Interviewer: Our target is a histidine kinase/HSP90-like ATPase domain-containing protein from Nocardiopsaceae, possibly just one domain of it: MNESLTVPASAAMVPVVRHGVAALLAGFDRVDDAELIASELVTSAVRASTGAITVGVTDTGTVRIKVTDQRGHRPRRAGDFAVDEDAPDGLGLCSTLADAMGATCFRSGDYTTWAELSPGPALH

The starting design is a 63-residue minibinder: SEPLAEFAFRKNPKTGVWEATIPGATDKDALAEQILEFLDKNPDPDGPSYKVLLRKLKEFLAQ

Modelled complex:
Amino acid sequence: MNESLTVPASAAMVPVVRHGVAALLAGFDRVDDAELIASELVTSAVRASTGAITVGVTDTGTVRIKVTDQRGHRPRRAGDFAVDEDAPDGLGLCSTLADAMGATCFRSGDYTTWAELSPGPALH
Amino acid sequence: SEPLAEFAFRKNPKTGVWEATIPGATDKDALAEQILEFLDKNPDPDGPSYKVLLRKLKEFLAQ
């Protein structure tokens, strides 16, 4: 399965995306995790995008949720990135739930973030 | 559209340890900015994987 939907970059669209993901993944034992991941990725994209956001859902035995936004603002400079190796690790919901994550930036200015979910340790 | 930089971050199913890959980058500055922004927005739930991604970035930039 490989489906996508395109929505305006508005926080009001987060519930719409969650319902769409739930419908596309009906019967997936981790559909609630997929909804939370989609919510997190879209919320991040809404803050960054100057245009519409595209949400892709694929299932080939592993579910991937992919959110593409259109960045018209300058990326955060390295000096603005407050990273401390001794700081407590954060509580990123995607990192807690996903088995893999990644990103691609494109010459067009598009920016894709994705997360993957394997089925749970299902039958016992 | 042409990718400028990409990376992946995957939990090893056998060890539970997060591992990073950087398939390639045509723009090393774009890669660094992308990874630093990703880490700011997606904190590592298991502790050492933040350091793993930073270490991988440093190794790639040193090539």
């Amino acid at each position: 399965m490989n489906e996508s939907l395109t929505v305006p970059a508005s926080a009001a669209m987060v519930p719409v995306v969650r319902h769409g993901v739930a419908a596309l993944l009906a019967g997936f034992d981790r559909v609630d995790d997929a909804e939370l991941i989609a919510s997190e990725l879209v919320t991040s994209a809404v803050r960054a995008s100057t245009g519409a956001i595209t949400v892709g859902v694929t299932d080939t035995g592993t579910v991937r949720i992919k959110v593409t936004d259109q960045r018209g603002h300058r990326p955060r400079r390295a000096g603005d990135f407050a990273v401390d190796e001794d700081a407590p690790d954060g509580l990123g919901l995607c990192s807690t739930l996903a088995d893999a994550m990644g990103a691609t930036c494109f010459r067009s200015g598009d920016y894709t973030t994705w997360a993957e979910l394997s089925p749970g340790p299902a039958l016992h | 559209s042409e990718p400028l930089a990409e990376f992946a971050f995957r939990k090893n199913p056998k060890t539970g340890v997060w591992e990073a890959t950087i398939p390639g980058a045509t723009d090393k500055d774009a890669l660094a900015e992308q990874i630093l922004e990703f880490l700011d927005k997606n904190p590592d739930p298991d502790g050492p994987s933040y350091k793993v991604l930073l270490r991988k970035l440093k190794e790639f930039l040193a090539q």

How does it sit?

Designer: The binder's first strand runs along the target's strand, making backbone hydrogen bonds from target Asp99 to Arg107. Its first helix lies against target Met101, Ala103 and Tyr111 and reaches the loop carrying Arg71 and Phe81. All structures and outcomes here are model predictions, so experiments might show something different.

Interviewer: Each mutant is compared with the best design so far, the parent sequence. Is Glu6→Ile predicted to improve binding?

Designer: No, it is a regression. Glu6, in the binder's first strand, rests against target Thr104. Isoleucine generally suits strands, yet this mutant cannot be placed reliably on the target, so the cause is unclear.

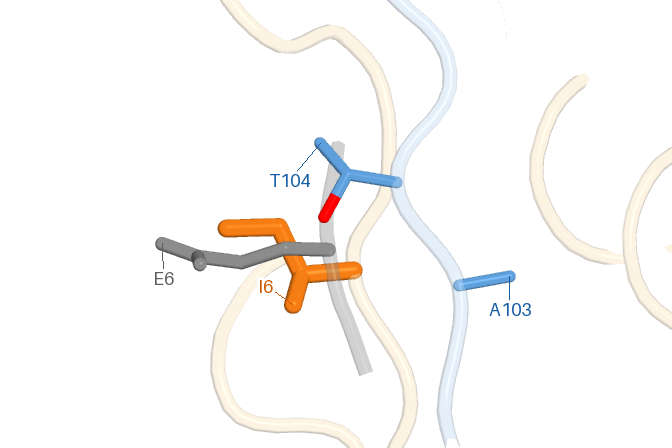
Glu6→Ile near target Ala103 and Thr104, with the old side chain gray, the new one orange and target residues blue. The close-ups each come from a single predicted structure, whose polar contacts are dashed; the description keeps to bonds found in a majority of the models.

Interviewer: If Asp40→Phe were built, would it beat the parent sequence?

Designer: Probably not; it is predicted to fall short. Asp40, on the first helix, touches target Phe81. Pairing aromatic rings sounds attractive, but the mutant's placement is too uncertain to show any such contact.

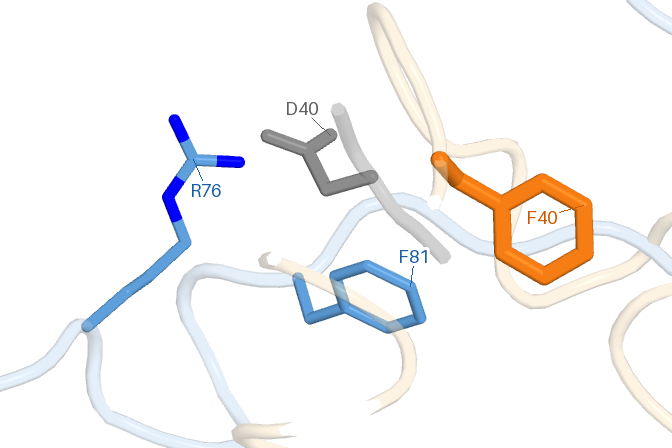
Asp40→Phe laid onto the earlier pose, with target Arg76 and Phe81.

Interviewer: Does Leu54→Tyr make the binder stickier?

Designer: No, less sticky in the model. Neither residue keeps a steady target contact from this spot in the second helix. The binder moves, its Phe38 trades target Met101 for Ala103, and its Glu2 stops packing against target Arg107. The larger ring may act indirectly, through the binder's fold.

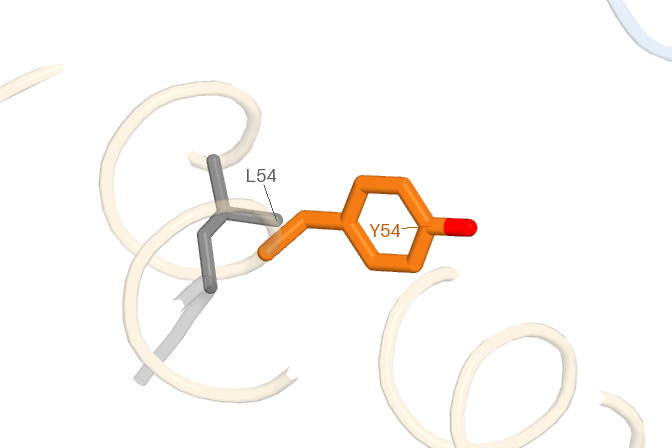
Leu54→Tyr, the old binder laid onto the new pose, with no target residue close enough to draw.

Interviewer: What do you predict for target engagement after Phe38→Tyr?

Designer: Probably weaker engagement. Phe38, on the first helix, lies against target Met101, whereas tyrosine meets Leu91 instead. Binder Glu2 also loses its packing with target Arg107. I infer that the added hydroxyl fits poorly in these greasy surroundings.

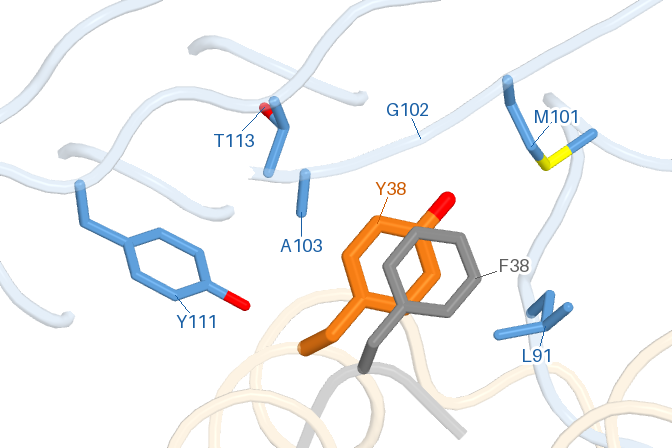
Phe38→Tyr among target Leu91, Met101, Gly102, Ala103, Tyr111 and Thr113.

Interviewer: Does the binder attach better after Glu37→Asp?

Designer: No, it is expected to attach about as before. The shorter acid on the first helix keeps the salt bridge to target Arg71, which may explain the tie, although binder Glu2 and Gln34 lose some packing. The parent sequence stays.

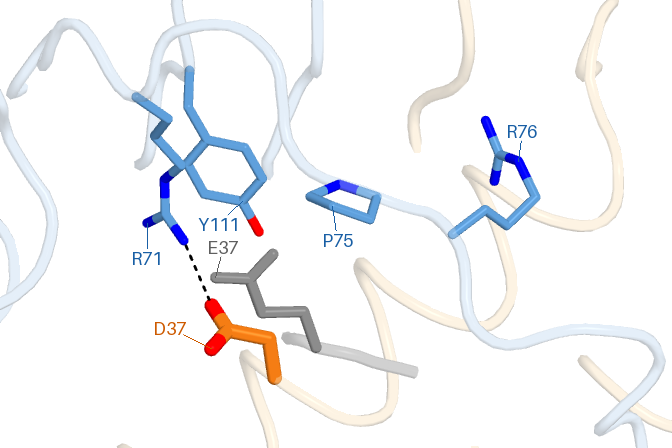
Glu37→Asp with target Arg71, Pro75, Arg76 and Tyr111.

Interviewer: Is Arg10→Glu an improvement?

Designer: No, a predicted regression. Both residues touch target Ala100 from the first strand, but only arginine forms a salt bridge with target Glu116. Putting an acid near another acid plausibly costs more than binder Trp18 recovers by newly touching Ala100.

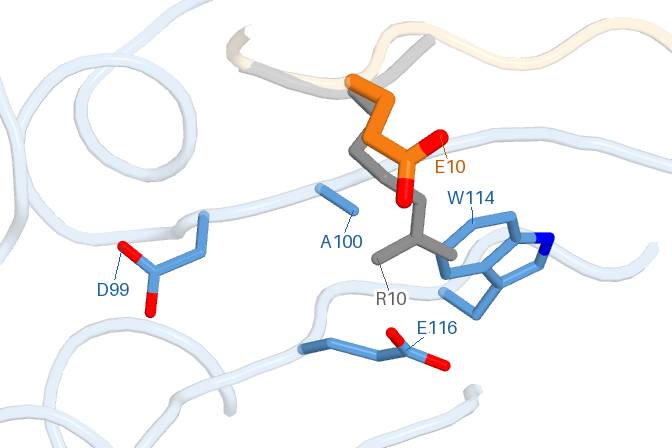
Arg10→Glu with target Asp99, Ala100, Trp114 and Glu116.

Interviewer: Would a Phe9→Leu mutant outdo the parent sequence?

Designer: Most likely, yes, by the prediction. This first-strand position keeps its backbone hydrogen bond to target Met101, and leucine adds side-chain packing there. Binder Trp18 now reaches Met101 too, suggesting that the smaller side chain lets a snugger hydrophobic cluster form. Leu9 joins the parent sequence.

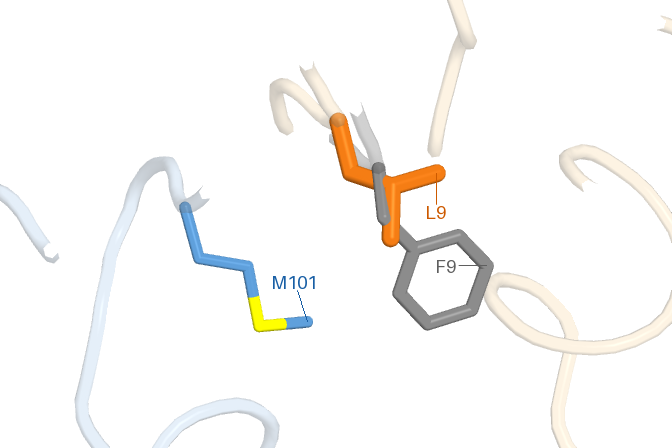
Phe9→Leu beside target Met101.

Interviewer: Is the binder stickier with Ser1→Phe?

Designer: No, it is modelled as less sticky. At the binder's tip, serine touches target Phe106 and hydrogen-bonds to Ser108, including its backbone. Phenylalanine keeps only the Phe106 contact, and the pose changes. Although binder Leu36 picks up target Phe81, the lost hydrogen bonds seem to matter more.

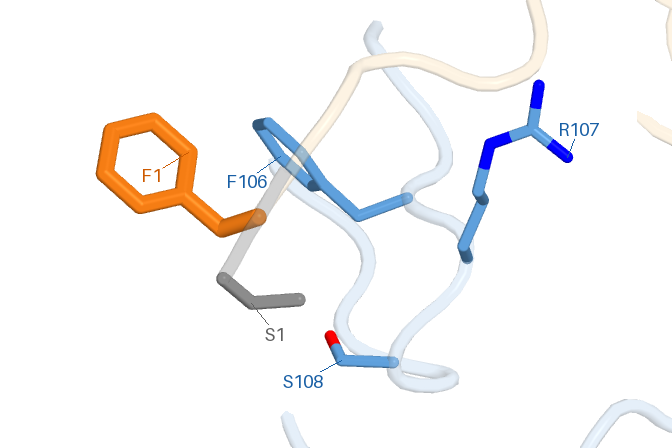
Ser1→Phe with target Phe106, Arg107 and Ser108.

Interviewer: What is the consequence of Gln34→Ala?

Designer: Probably stronger engagement, the model says. Glutamine on the first helix leans against target Ala103 and Tyr111. Alanine instead touches Cys105 and hydrogen-bonds through its backbone to Tyr111. The binder repositions: its Glu33 forms a salt bridge with target Arg71, its Trp18 meets Ala100 and its Leu36 meets Phe81. Removing bulk may let the helix seat better. Ala34 is carried forward alongside Leu9.

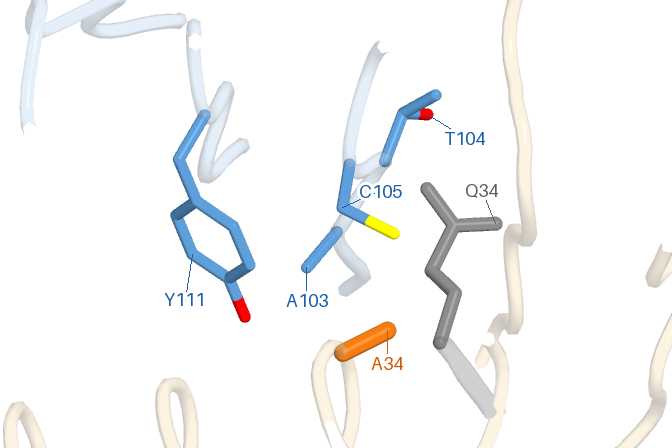
Gln34→Ala with target Ala103, Thr104, Cys105 and Tyr111.

Interviewer: Can you say whether Asp44→Pro helps it attach?

Designer: It should attach about as before, going by the prediction. In this parent sequence, loop residue Asp44 touches target Gly90 and Leu91 and hydrogen-bonds to Ser95. Proline holds none of these, and binder Trp18 leaves target Met101, while binder Lys51 finds target Val83. The aspartate's contacts look dispensable, but the swap is not kept.

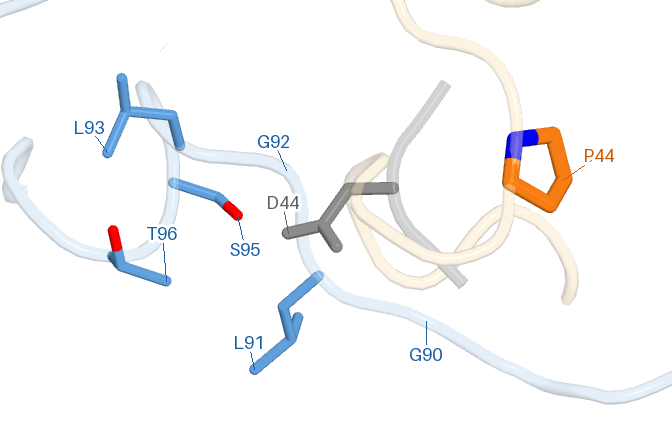
Asp44→Pro with target Gly90, Leu91, Gly92, Leu93, Ser95 and Thr96.

Interviewer: Does Ala5→Leu represent an improvement?

Designer: No, a large predicted regression. The first strand's backbone bond to target Cys105 survives, but the binder is displaced. Its Ser1 leaves target Phe106, its Ala34 leaves Cys105 and its Glu33 loses the bridge to Arg71, though its Lys41 now touches that arginine. There is probably too little room for leucine.

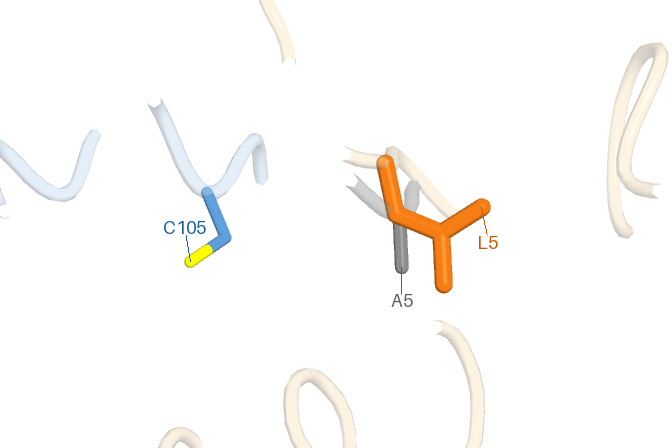
Ala5→Leu beside target Cys105.

Interviewer: Assuming Asn42→Leu were built, would it win?

Designer: Most likely, yes, on the computed binding. In the loop after the first helix, asparagine only grazes target Leu41, Leu91, Cys94 and Thr113. Leucine is just as lightly in touch, with Leu91, Ser95 and Met101. A nonpolar side chain may suit that neighbourhood, though such faint contacts don't settle it. Leu42 enters the parent sequence.

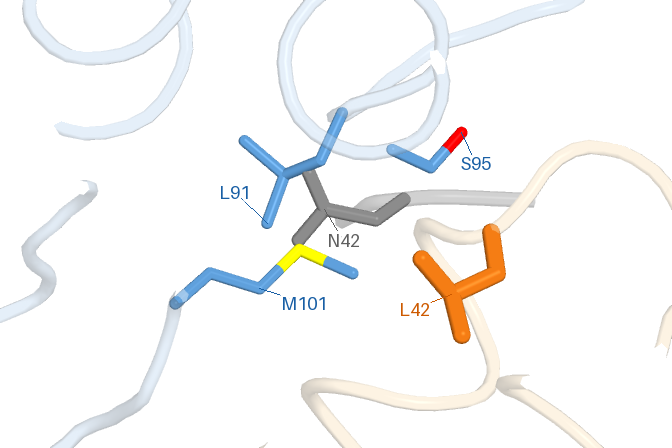
Asn42→Leu, the old binder laid onto the new pose, with target Leu91, Ser95 and Met101.

Interviewer: Does Leu4→Phe make it stickier?

Designer: No, it is predicted to be far less sticky. Leu4, in the first strand, nestles against target Cys105, Phe106 and Arg107. Phenylalanine keeps the backbone bond but loses the packing with Cys105, perhaps because a flat ring cannot fit where branched leucine does. A new salt bridge from binder Asp40 to target Arg77 doesn't rescue it.

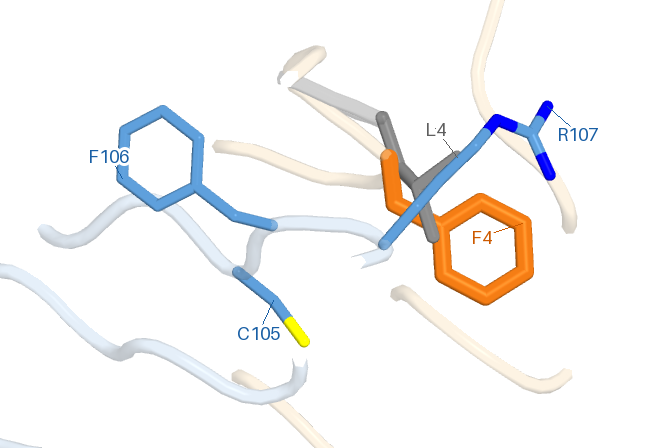
Leu4→Phe with target Cys105, Phe106 and Arg107.

Interviewer: What would you forecast for Lys11→Arg?

Designer: Probably weaker engagement, as modelled. Both residues bond backbone to backbone with target Asp99 at the end of the first strand. Arginine adds a hydrogen bond to the backbone of target Ser95, and binder Phe38 gains target Gly102, so the contacts don't explain the decline.

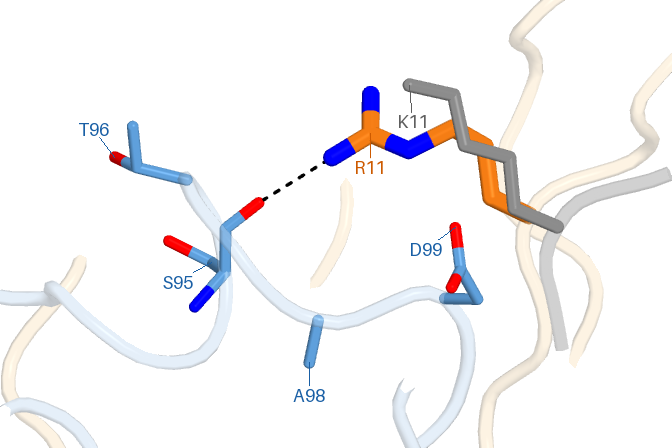
Lys11→Arg with target Ser95, Thr96, Ala98 and Asp99.

Interviewer: And after Lys41→Ser, does it attach better?

Designer: No, predicted attachment is about the same. Serine, ending the first helix, retains the packing with target Gly90 and Leu91 and the backbone bond to Leu91. It drops lysine's hydrogen bond to target Ser44, but also the like-charge encounter with Arg71, and these may cancel. The pose adjusts, costing binder Ala34 its bond to target Tyr111 and Phe38 its contact with Thr113. Lysine stays.

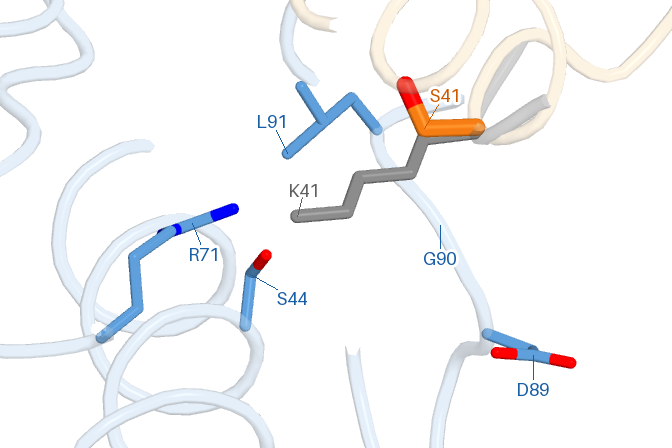
Lys41→Ser with target Ser44, Arg71, Asp89, Gly90 and Leu91.

Interviewer: Is binding improved by Pro43→Asn?

Designer: No, the model shows a regression. This loop proline sits against target Gly92, while asparagine merely brushes Gly90. Proline's rigid ring may both supply the contact and hold the loop in shape.

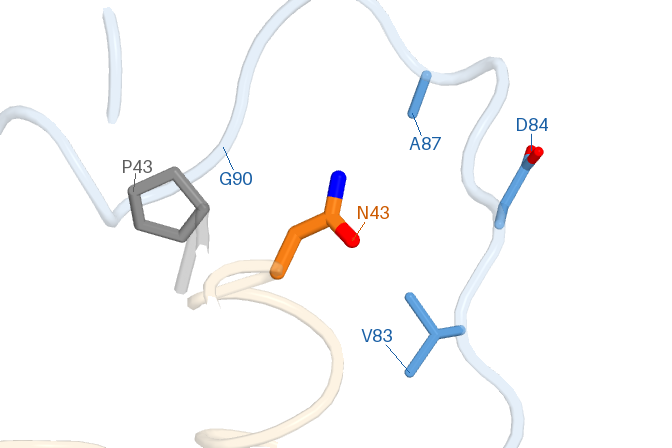
Pro43→Asn, the old binder laid onto the new pose, with target Val83, Asp84, Ala87 and Gly90.

Interviewer: Would Asp44→Asn beat the parent sequence?

Designer: Probably not; it is expected to fall short. In the current parent sequence, Asp44 has no lasting target contact, and asparagine makes none either. The contacts leave this unexplained, and charge alone is a poor answer, since uncharged proline was tolerated earlier.

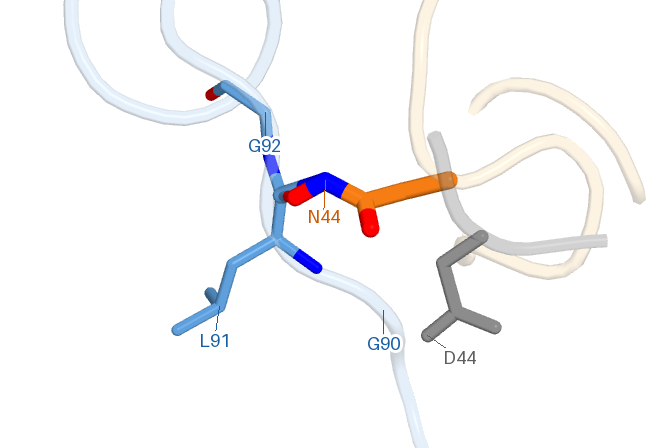
Asp44→Asn, the old binder laid onto the new pose, with target Gly90, Leu91 and Gly92.

Interviewer: Would Phe7→Val give a stickier binder?

Designer: No, a much less sticky one in the prediction. The ring on the first strand covers target Gly102 and Ala103, whereas valine keeps only the backbone bond to Ala103. The binder shifts, its Leu4 leaves target Cys105, and its Phe38 trades Thr113 for Gly102. Glycine and alanine offer little bulk, so the binder apparently has to fill that space.

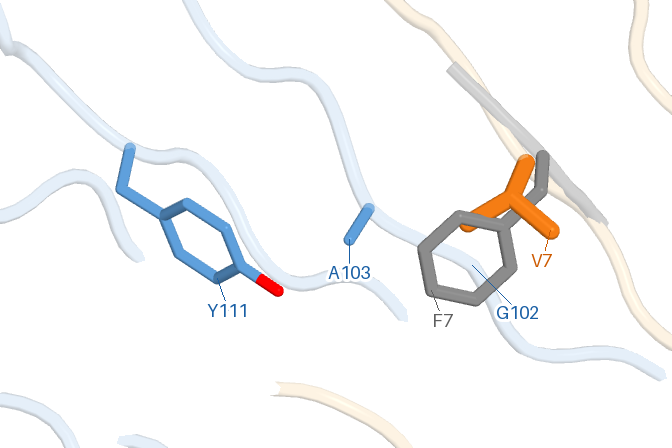
Phe7→Val with target Gly102, Ala103 and Tyr111.

Interviewer: How do you expect Glu37→Pro to affect engagement?

Designer: Probably far weaker engagement, computationally. Glu37 now forms salt bridges with target Arg71 and Arg76, while proline only skims Arg71, Leu91 and Tyr111. The binder resettles: its Ala30 and Glu33 meet target Cys105, its Leu4 loses that contact, and its Ala32 meets Phe81. Aspartate's earlier tie suggests the charge matters, but proline may also distort the helix.

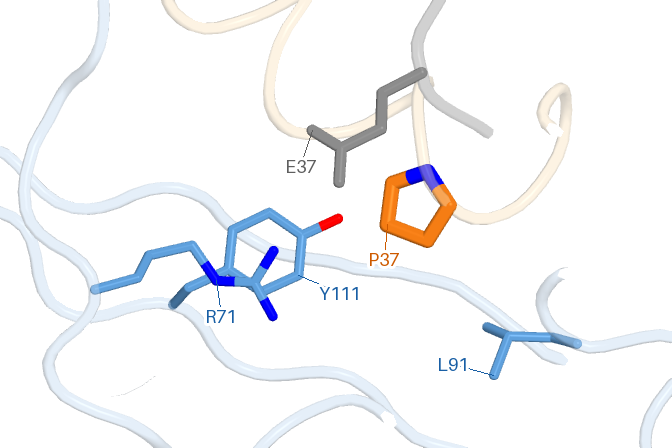
Glu37→Pro, the old binder laid onto the new pose, with target Arg71, Leu91 and Tyr111.

Interviewer: Which design comes out best overall?

Designer: The one carrying Phe9→Leu, Gln34→Ala and Asn42→Leu. It is predicted to bind far better than the start, with a confidently modelled interface. Its sequence is: SEPLAEFALRKNPKTGVWEATIPGATDKDALAEAILEFLDKLPDPDGPSYKVLLRKLKEFLAQ

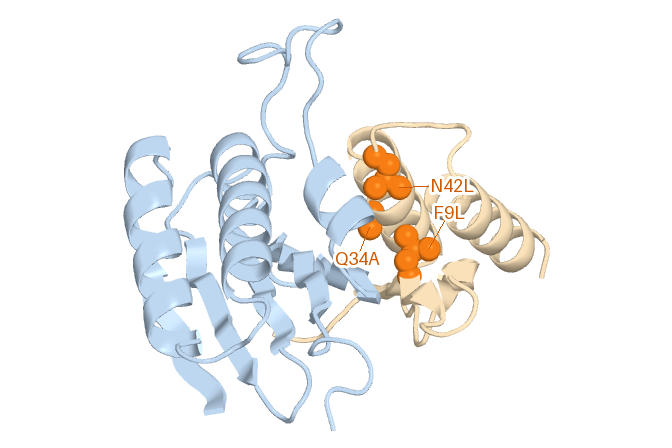
The final complex, target pale blue and binder pale orange, with side chains that differ from the start as orange spheres.

Interviewer: So what does this target want from a binder?

Designer: The predictions favor a strand paired with target residues 99 to 107, with closely fitted side chains. On the binder, that means leucine at 4 against target Cys105, a small residue at 5, a large ring at 7 over target Gly102 and Ala103, and leucine at 9 against target Met101. They also favor a hydrogen-bonding serine at 1 for target Ser108 and a positive charge at 10 for target Glu116.

Along the helix, they favor a small residue at 34, an acid at 37 facing target Arg71 and Arg76, and phenylalanine at 38. In the following loop, leucine at 42 and proline at 43 fare best. Position 41 tolerates serine, and 44 accepts proline but not asparagine.

The predictions warn most strongly against extra bulk at 4 or 5, shrinking 7 and putting proline at 37. They also discourage assuming that a greasier side chain will help, since the swaps at 1, 6 and 40 all fall short.